Designing a minibinder against a DUF3168 domain-containing protein

How does a small helical protein hold a surface where aromatic rings, charged side chains and exposed backbone lie side by side? Covering nonpolar groups frees water, but burying a polar group is costly unless it finds a new partner. This is the problem posed by our target, a DUF3168 domain-containing protein from Pseudomonadota. Every structure and binding outcome here comes from prediction, and none from measurement.

Target sequence: MIPPVYSLLSTPAVTALVGTRIWQDEADAQPAGDYIVWSLLTAVPENNLSQLPPGDKCSISVDVFAETEQRRQKITQAARAAIEAHGYVLNLQSLGRETDTRLWRMSFDADLFYHR

Starting binder, 94 residues: SIEEAIELAKRLIEDPKNRELGEELLSSIRSLLSEAKDEDARYYLARAAFFIEALVKQQKKIESGRARPSQLISPEQAKKMREIALENLEEANQ

Predicted starting complex, target first:
């Protein structure tokens, strides 16, 4: 089961900045604007006990790509706020500007707890 | 008892670097979860355990001397996580 990361990230604050451009693993080839890419690092299901767990955990990596540093900062702040409603953020790193696309990149990891 | 877990959570808010207190709280929450049958209570207990476990793991890293600042949950997030854990324990108690 894929964790509901798209739904967790799609708060009004995030969508106001990137619309629906929140993709797992790989962005579209020519994104129409700033965007977020996330990847599943781990999903930790209950250890096959007969009773279903009350919630699930996962770890994700999140990358923010933006045309300006200011927008990168705003999108990162919005994405963090969305995540911090359900978990916590780790390993926040500014990755500077990509040589190929010239986009400003921010990366962080997050651990999430969510309803089944 | 859930009242004991709530008291431990309040103590942890006042003494956040106390790993042993965090471990005692986590153990208490897990014991309560193993016995709880109400779906809402189970959710709140599991969510509280999620946050407390992360903080205990972080404190262990700090005490080992191998933690780098970027690997740590920020002090601001950690404070919120302790408060959220307490709130979830109080919700489970209703």

At the start, the binder's third helix lies across target Pro54, Tyr88 and Phe113, while the following loop and fourth helix meet the target strand running through Val89. Each candidate carries substitutions in the binder and is compared with the parent, the best design so far.

1. When S70N is applied, predicted binding stays about the same. Ser70, in the binder's loop, makes a backbone-to-backbone hydrogen bond with target Asn91, whereas Asn70 only grazes target Asn91 and Leu92. The bond seems to matter little here, and the starting design remains the parent.

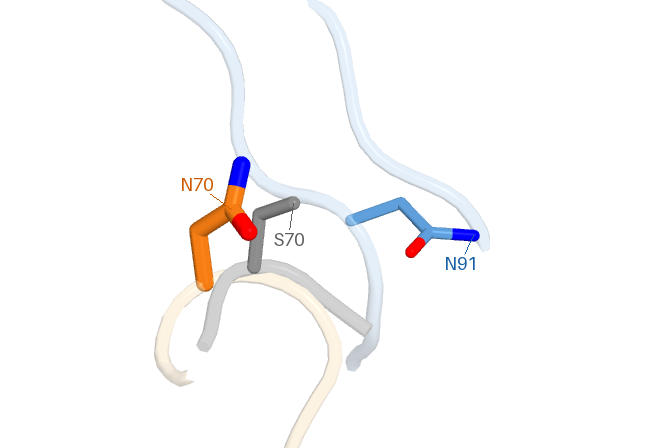
S70N near target Asn91, with the old side chain in gray, the new one in orange and target residues in blue. The close-ups each come from a single predicted structure, whose polar contacts are dashed; a bond that most other predictions lack is treated as absent in the text.

2. Y43N is classed as lowering predicted affinity. Tyr43, in helix 3, rests against target Pro54, Phe113 and His115, but Asn43 scarcely reaches Phe113. Binder Leu33 picks up target Pro54, while binder Gln77 loses its hydrogen bond to the backbone of target Val89. A small amide is probably a poor cover for this patch of rings. The parent stays.

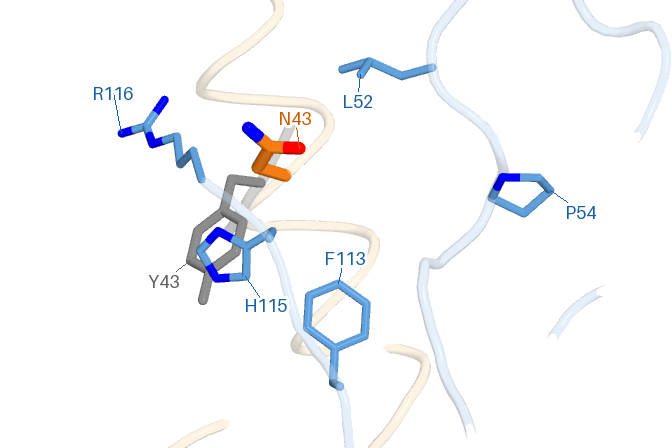
Y43N with target Leu52, Pro54, Phe113, His115 and Arg116.

3. The binder is altered by Y43F+Q77N+N93A, and its predicted grip tightens. Phe43, lacking the hydroxyl, keeps target Phe113 and His115 and trades Pro54 for Gly55 and Tyr114. In helix 4, the shorter Asn77 retains contact with target Glu84 and Tyr88 and the hydrogen bond to the Val89 backbone. Position 93 has no steady contact before or after. The gain comes despite a lost salt bridge between binder Glu53 and target Lys57, and we cannot credit any single substitution. This candidate becomes the parent.

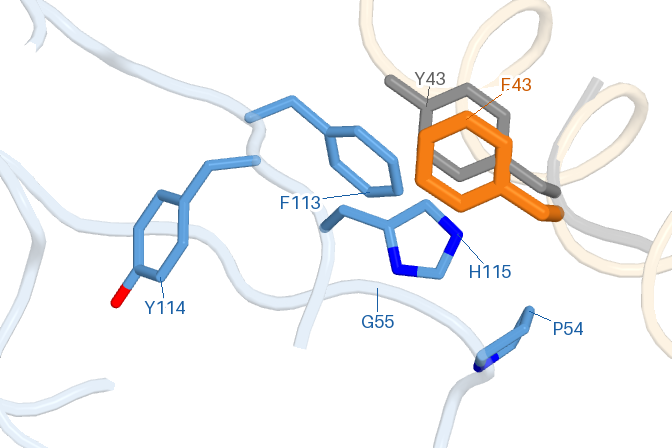
Y43F with target Pro54, Gly55, Phe113, Tyr114 and His115.

4. Engineered into the new parent, F43H loosens predicted binding. His43 still meets target Phe113 and His115 but not Gly55 or Tyr114, and binder Arg42 and Ala46 both lose target Pro54. A ring alone is apparently not enough, perhaps because imidazole is smaller and more polar than phenyl. Phe43 is kept.

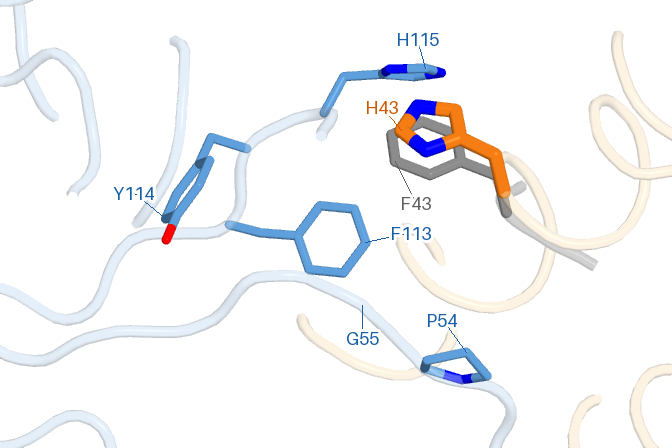
F43H with target Pro54, Gly55, Phe113, Tyr114 and His115.

5. Per the model, F43Y+S74A+N77D greatly impairs recognition of the target. Tyr43 holds target Phe113 and His115 but drops Gly55 and Tyr114, and loop position 74 stays peripheral. Asp77 forms a salt bridge with target Arg80, giving up Glu84, Tyr88 and the Val89 hydrogen bond, while binder Phe50 gains target Gly87. Aspartate cannot donate a hydrogen bond as asparagine does and may be repelled by target Glu84, though its share of the loss is not isolated. The parent stays.

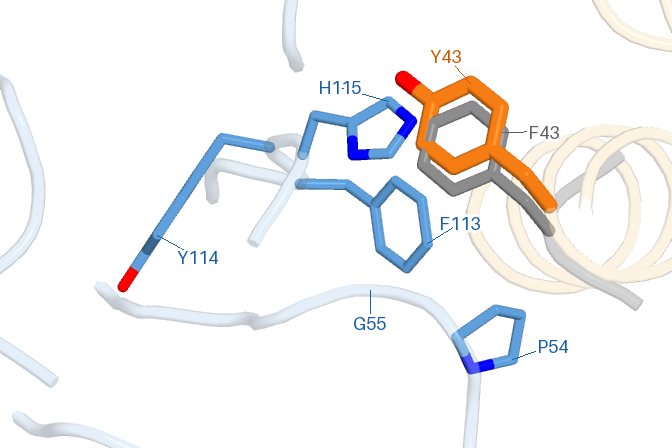
F43Y with target Pro54, Gly55, Phe113, Tyr114 and His115.

6. The Q58N variant, modelled in complex with the target, appears to be a stronger binder. Neither amide at this helix 3 position touches the target steadily. Elsewhere, binder Phe50 gains contact with target Gly87 and binder Phe51 loses target Tyr88, small shifts that do not explain the result. Q58N is carried forward into the new parent.

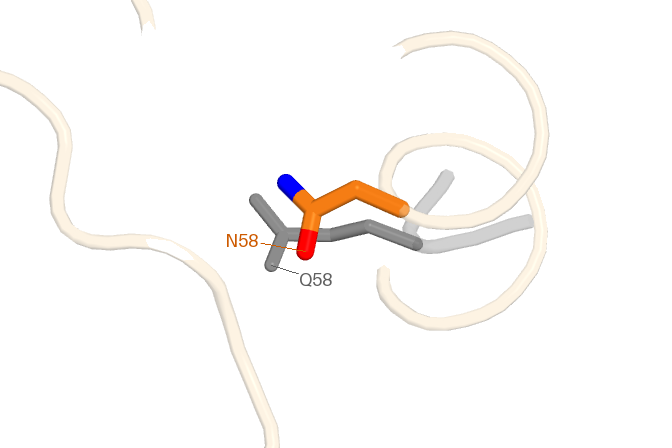
Q58N, with no target residue close enough to be drawn.

7. When F50Y is applied, binding should weaken sharply. Phe50, in helix 3, is surrounded by target Lys57, Gly87, Tyr88, Asp111, Leu112 and Phe113. With Tyr50, the model can no longer place the binder reliably. The only addition is a hydroxyl, so we infer that the pocket lacks either room or a hydrogen-bonding partner for it. Phe50 stays.

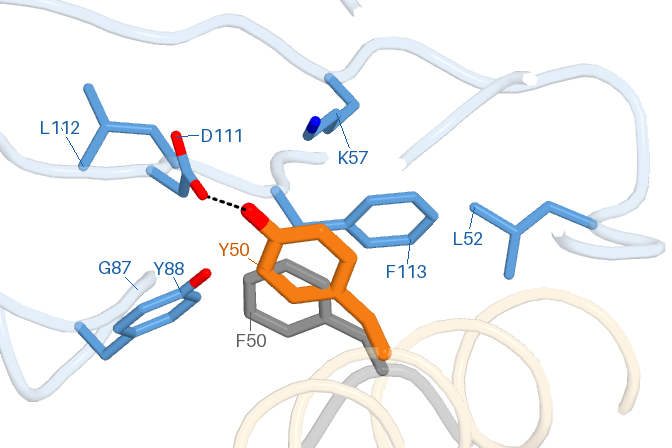
F50Y with target Leu52, Lys57, Gly87, Tyr88, Asp111, Leu112 and Phe113.

8. E53L+A54D+S74Q is classed as greatly lowering predicted affinity, and no dependable complex emerges. In the parent, Glu53 and Ser74 only brush target Lys57 and Arg80, respectively, while Ala54 in helix 3 lies against target Tyr88. Pressing a carboxylate onto that ring is a plausible cause, but the other substitutions may contribute. None is kept.

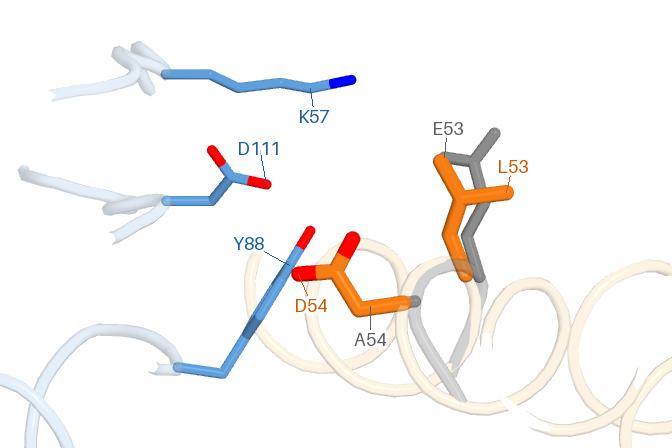
A54D and E53L, overlaid on the parent's pose, with target Lys57, Tyr88 and Asp111.

9. The binder is altered by R42V+F50Y+A54S, and its predicted grip becomes far looser, with no well-defined placement. The substitutions fall on helix 3 residues that contact target Pro54, the pocket beside Phe113, and Tyr88, respectively. Since F50Y does as much alone, we learn little about Val42 or Ser54. The parent stays.

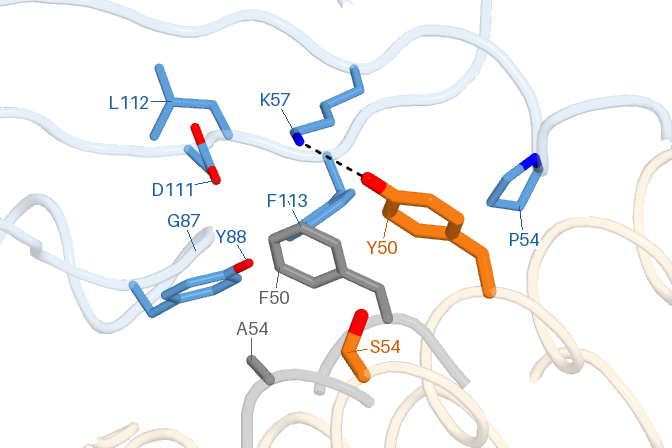
F50Y and A54S with target Pro54, Lys57, Gly87, Tyr88, Asp111, Leu112 and Phe113.

10. Engineered into the current parent, S70N roughly preserves predicted binding. This time Asn70 keeps the backbone hydrogen bond with target Asn91, nestles against that residue and adds a hydrogen bond to the backbone of target Leu92. Extra polar contacts may simply replace bonds to water, which would explain the lack of a clear gain. Ser70 stays.

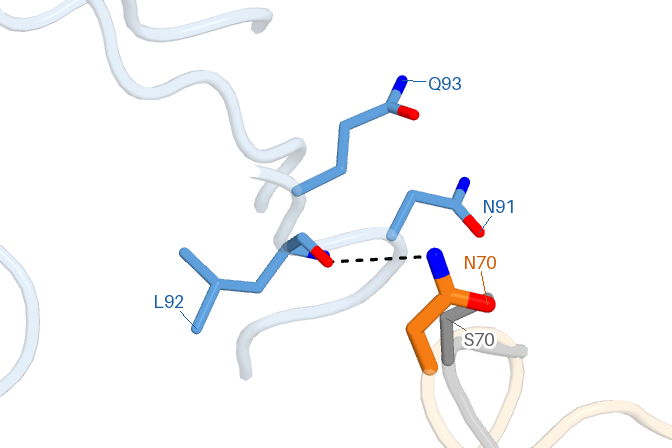
S70N with target Asn91, Leu92 and Gln93.

11. Per the model, F43L+A46I+I73G severely impairs recognition, leaving the binder's position uncertain. Leu43 removes the ring that meets target Phe113 and His115. Ile46 puts a branched side chain where alanine sits against target Pro54 and Phe113, and Gly73 strips away the loop side chain that touches target Tyr88. Any of these could contribute, and none is kept.

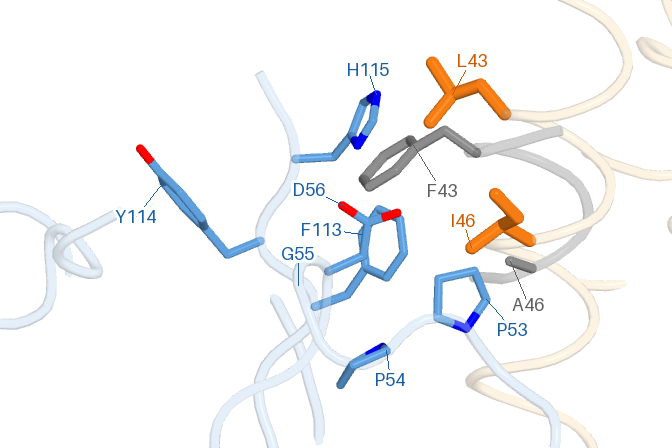
F43L and A46I with target Pro53, Pro54, Gly55, Asp56, Phe113, Tyr114 and His115.

12. The F43V+A46H+L72K variant, modelled with the target, appears to be a weaker binder. Val43 keeps target His115 but loses Phe113, and His46 keeps target Phe113 but loses Pro54. Loop position 72 only skims target Val89 and Leu90 either way. Binder Arg42 also loses target Pro54, and binder Phe50 loses target Gly87. Helix 3 seems less well seated, and the parent stays.

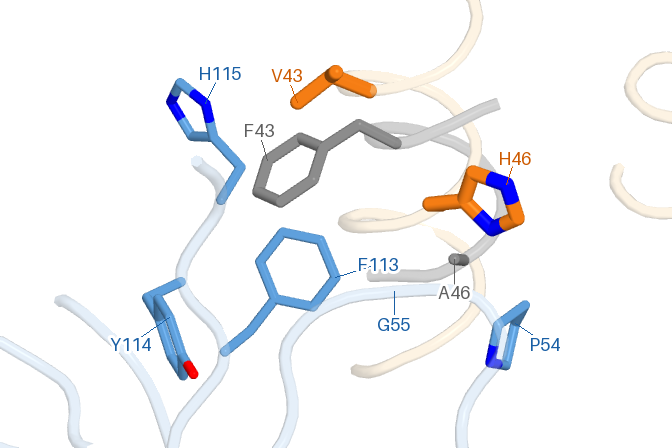
F43V and A46H with target Pro54, Gly55, Phe113, Tyr114 and His115.

13. When A46Q is applied, binding should hold about steady. Gln46 keeps alanine's contact with target Phe113 and exchanges Pro54 for Gly55, hydrogen bonding to its backbone. Position 46 therefore need not be tiny: a flexible side chain can apparently fit and find a partner for its polar end. With no clear gain, Ala46 stays.

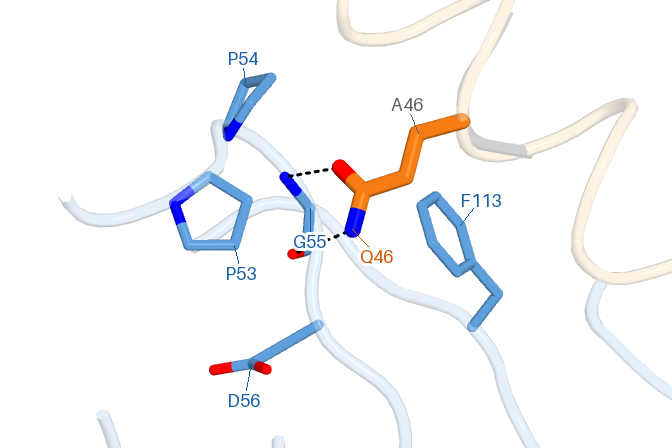
A46Q with target Pro53, Pro54, Gly55, Asp56 and Phe113.

14. A46S+F50Y+I52L is classed as sharply lowering predicted affinity, without a trustworthy bound arrangement. Ser46 adds a hydroxyl where alanine meets target Pro54 and Phe113, and binder Ile52 has no steady target contact to lose. Tyr50 is again a sufficient explanation, and its companions do not rescue it. The parent stays.

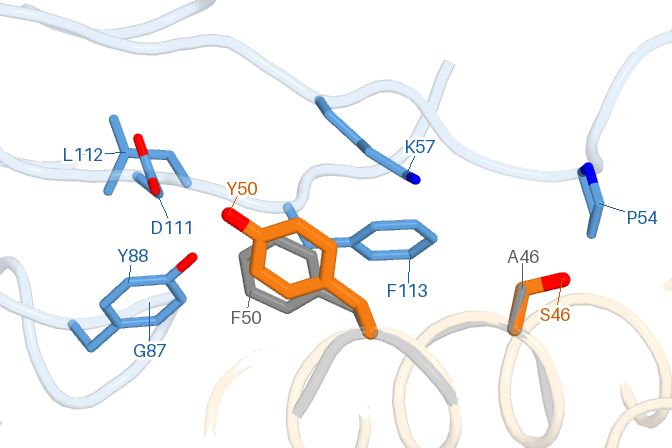
F50Y and A46S, overlaid on the parent's pose, with target Pro54, Lys57, Gly87, Tyr88, Asp111, Leu112 and Phe113.

15. The binder is altered by R42Q, and its predicted grip stays much as it was. Gln42 leans on target Pro54 just as Arg42 does. Both offer methylene groups to the proline ring, and the positive charge appears dispensable. The parent keeps Arg42.

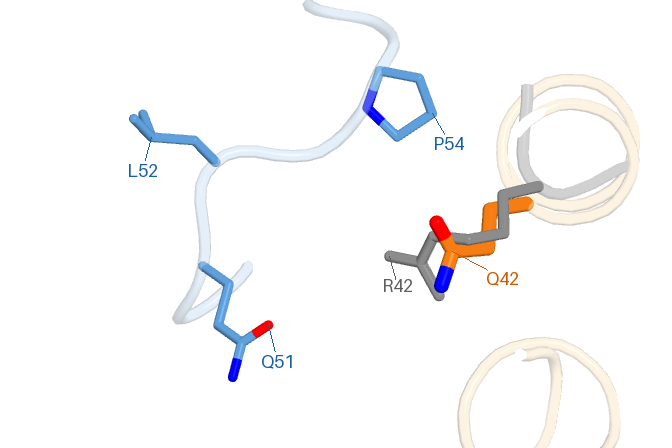
R42Q with target Gln51, Leu52 and Pro54.

16. Engineered into the parent, F50I greatly loosens predicted binding. Ile50 reaches target Lys57 and Phe113 but loses Gly87, Tyr88, Asp111 and Leu112. The binder shifts, pulling its Arg42 off target Pro54 and its Ala46 off target Pro54 and Phe113. Isoleucine is hydrophobic too, so the pocket probably needs the reach and flat shape of phenylalanine. Phe50 stays.

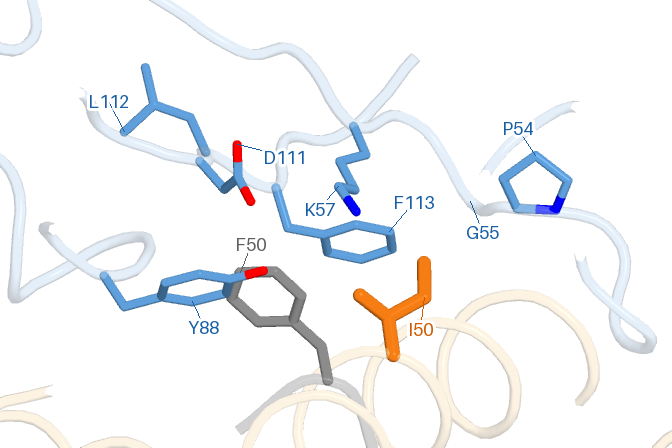
F50I with target Pro54, Gly55, Lys57, Tyr88, Asp111, Leu112 and Phe113.

17. Per the model, R42V+F43K+N77V strongly impairs recognition. Val42 loses target Pro54, and Lys43 keeps target His115 but not Phe113. Val77 still touches target Glu84 but loses Tyr88 and, having no polar side-chain group, the hydrogen bond to the Val89 backbone. Both helices give up contacts, so we cannot apportion the loss. The parent stays.

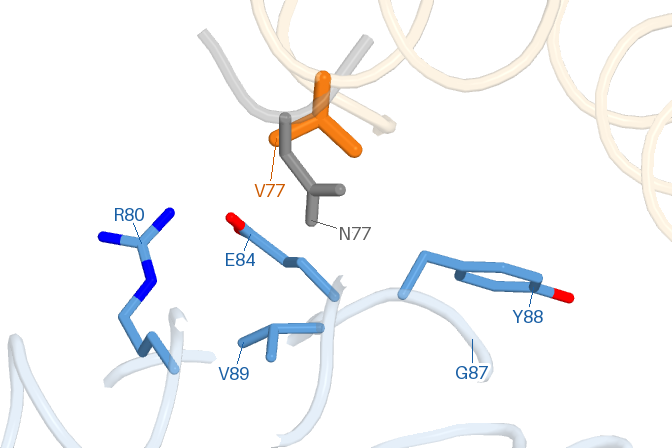
N77V with target Arg80, Glu84, Gly87, Tyr88 and Val89.

18. The R42Y variant, modelled with the target, appears about equal to the parent as a binder. Tyr42 makes only glancing contact with target Pro54, which binder Ala46 also loses, while binder Arg47 gains a hydrogen bond to the backbone of target Ala85. These changes may offset one another, or Pro54 may be a minor contact. Arg42 stays.

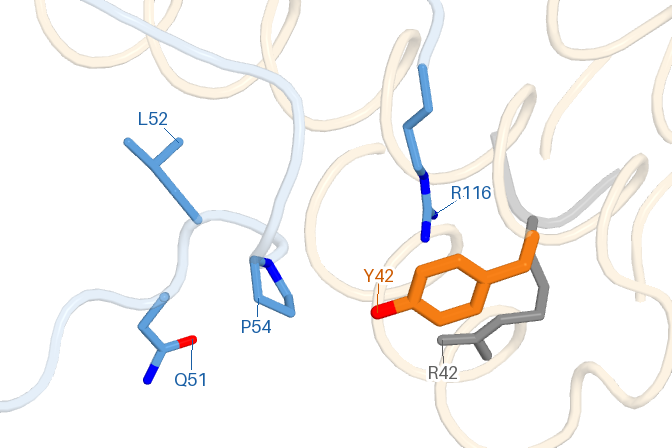
R42Y with target Gln51, Leu52, Pro54 and Arg116.

19. When A54K is applied, binding should weaken greatly, and the model finds no convincing placement. The methyl of Ala54 lies against target Tyr88, where a long, charged lysine probably cannot fit. Candidate 8, with aspartate here, is consistent with this reading. Ala54 stays.

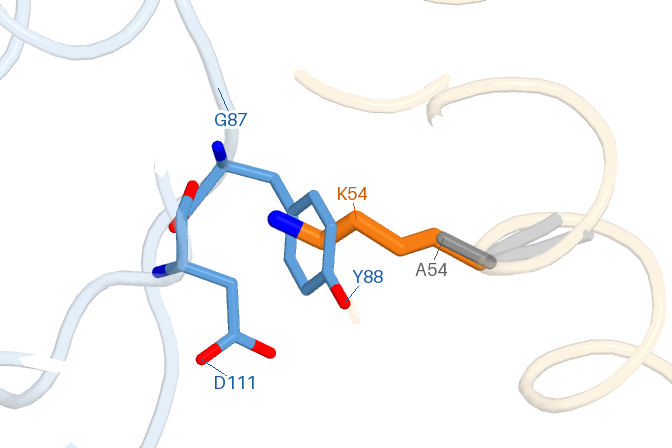
A54K, overlaid on the parent's pose, with target Gly87, Tyr88 and Asp111.

The best design overall is candidate 6, carrying Y43F+Q58N+Q77N+N93A. It is predicted to bind far better than the starting design, and its interface is modelled with confidence.

Final sequence: SIEEAIELAKRLIEDPKNRELGEELLSSIRSLLSEAKDEDARFYLARAAFFIEALVKNQKKIESGRARPSQLISPENAKKMREIALENLEEAAQ

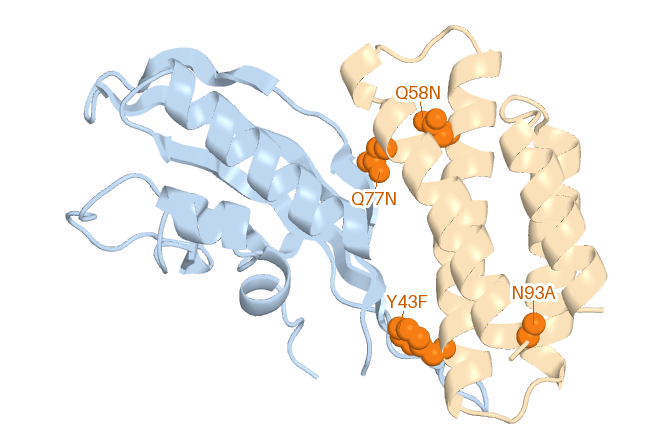
The final complex, with the target in pale blue, the binder in pale orange and the side chains that differ from the start as orange spheres.

What does this target want? The predictions favor, above all, phenylalanine at binder position 50, in the pocket between target Tyr88 and Phe113. They also favor a large, nonpolar ring at binder position 43, against target Phe113 and His115, and a small alanine at position 54, against target Tyr88, which binder Ile73 and Met81 also cover.

At binder position 77, the favored designs carry a neutral amide that hydrogen bonds to the backbone of target Val89, although this position is never changed alone. Nearby, binder Lys80 forms a salt bridge with target Glu84. Asn58 is favored for reasons the contacts do not reveal. Binder positions 42, 46 and 70 accept the single substitutions tried, without predicted gain.

The predictions argue against tyrosine or isoleucine at position 50, smaller polar residues at 43, and a long, charged side chain at 54. They suggest fitting the target's aromatic surface closely first, since a new hydrogen bond or salt bridge does not by itself ensure better predicted binding.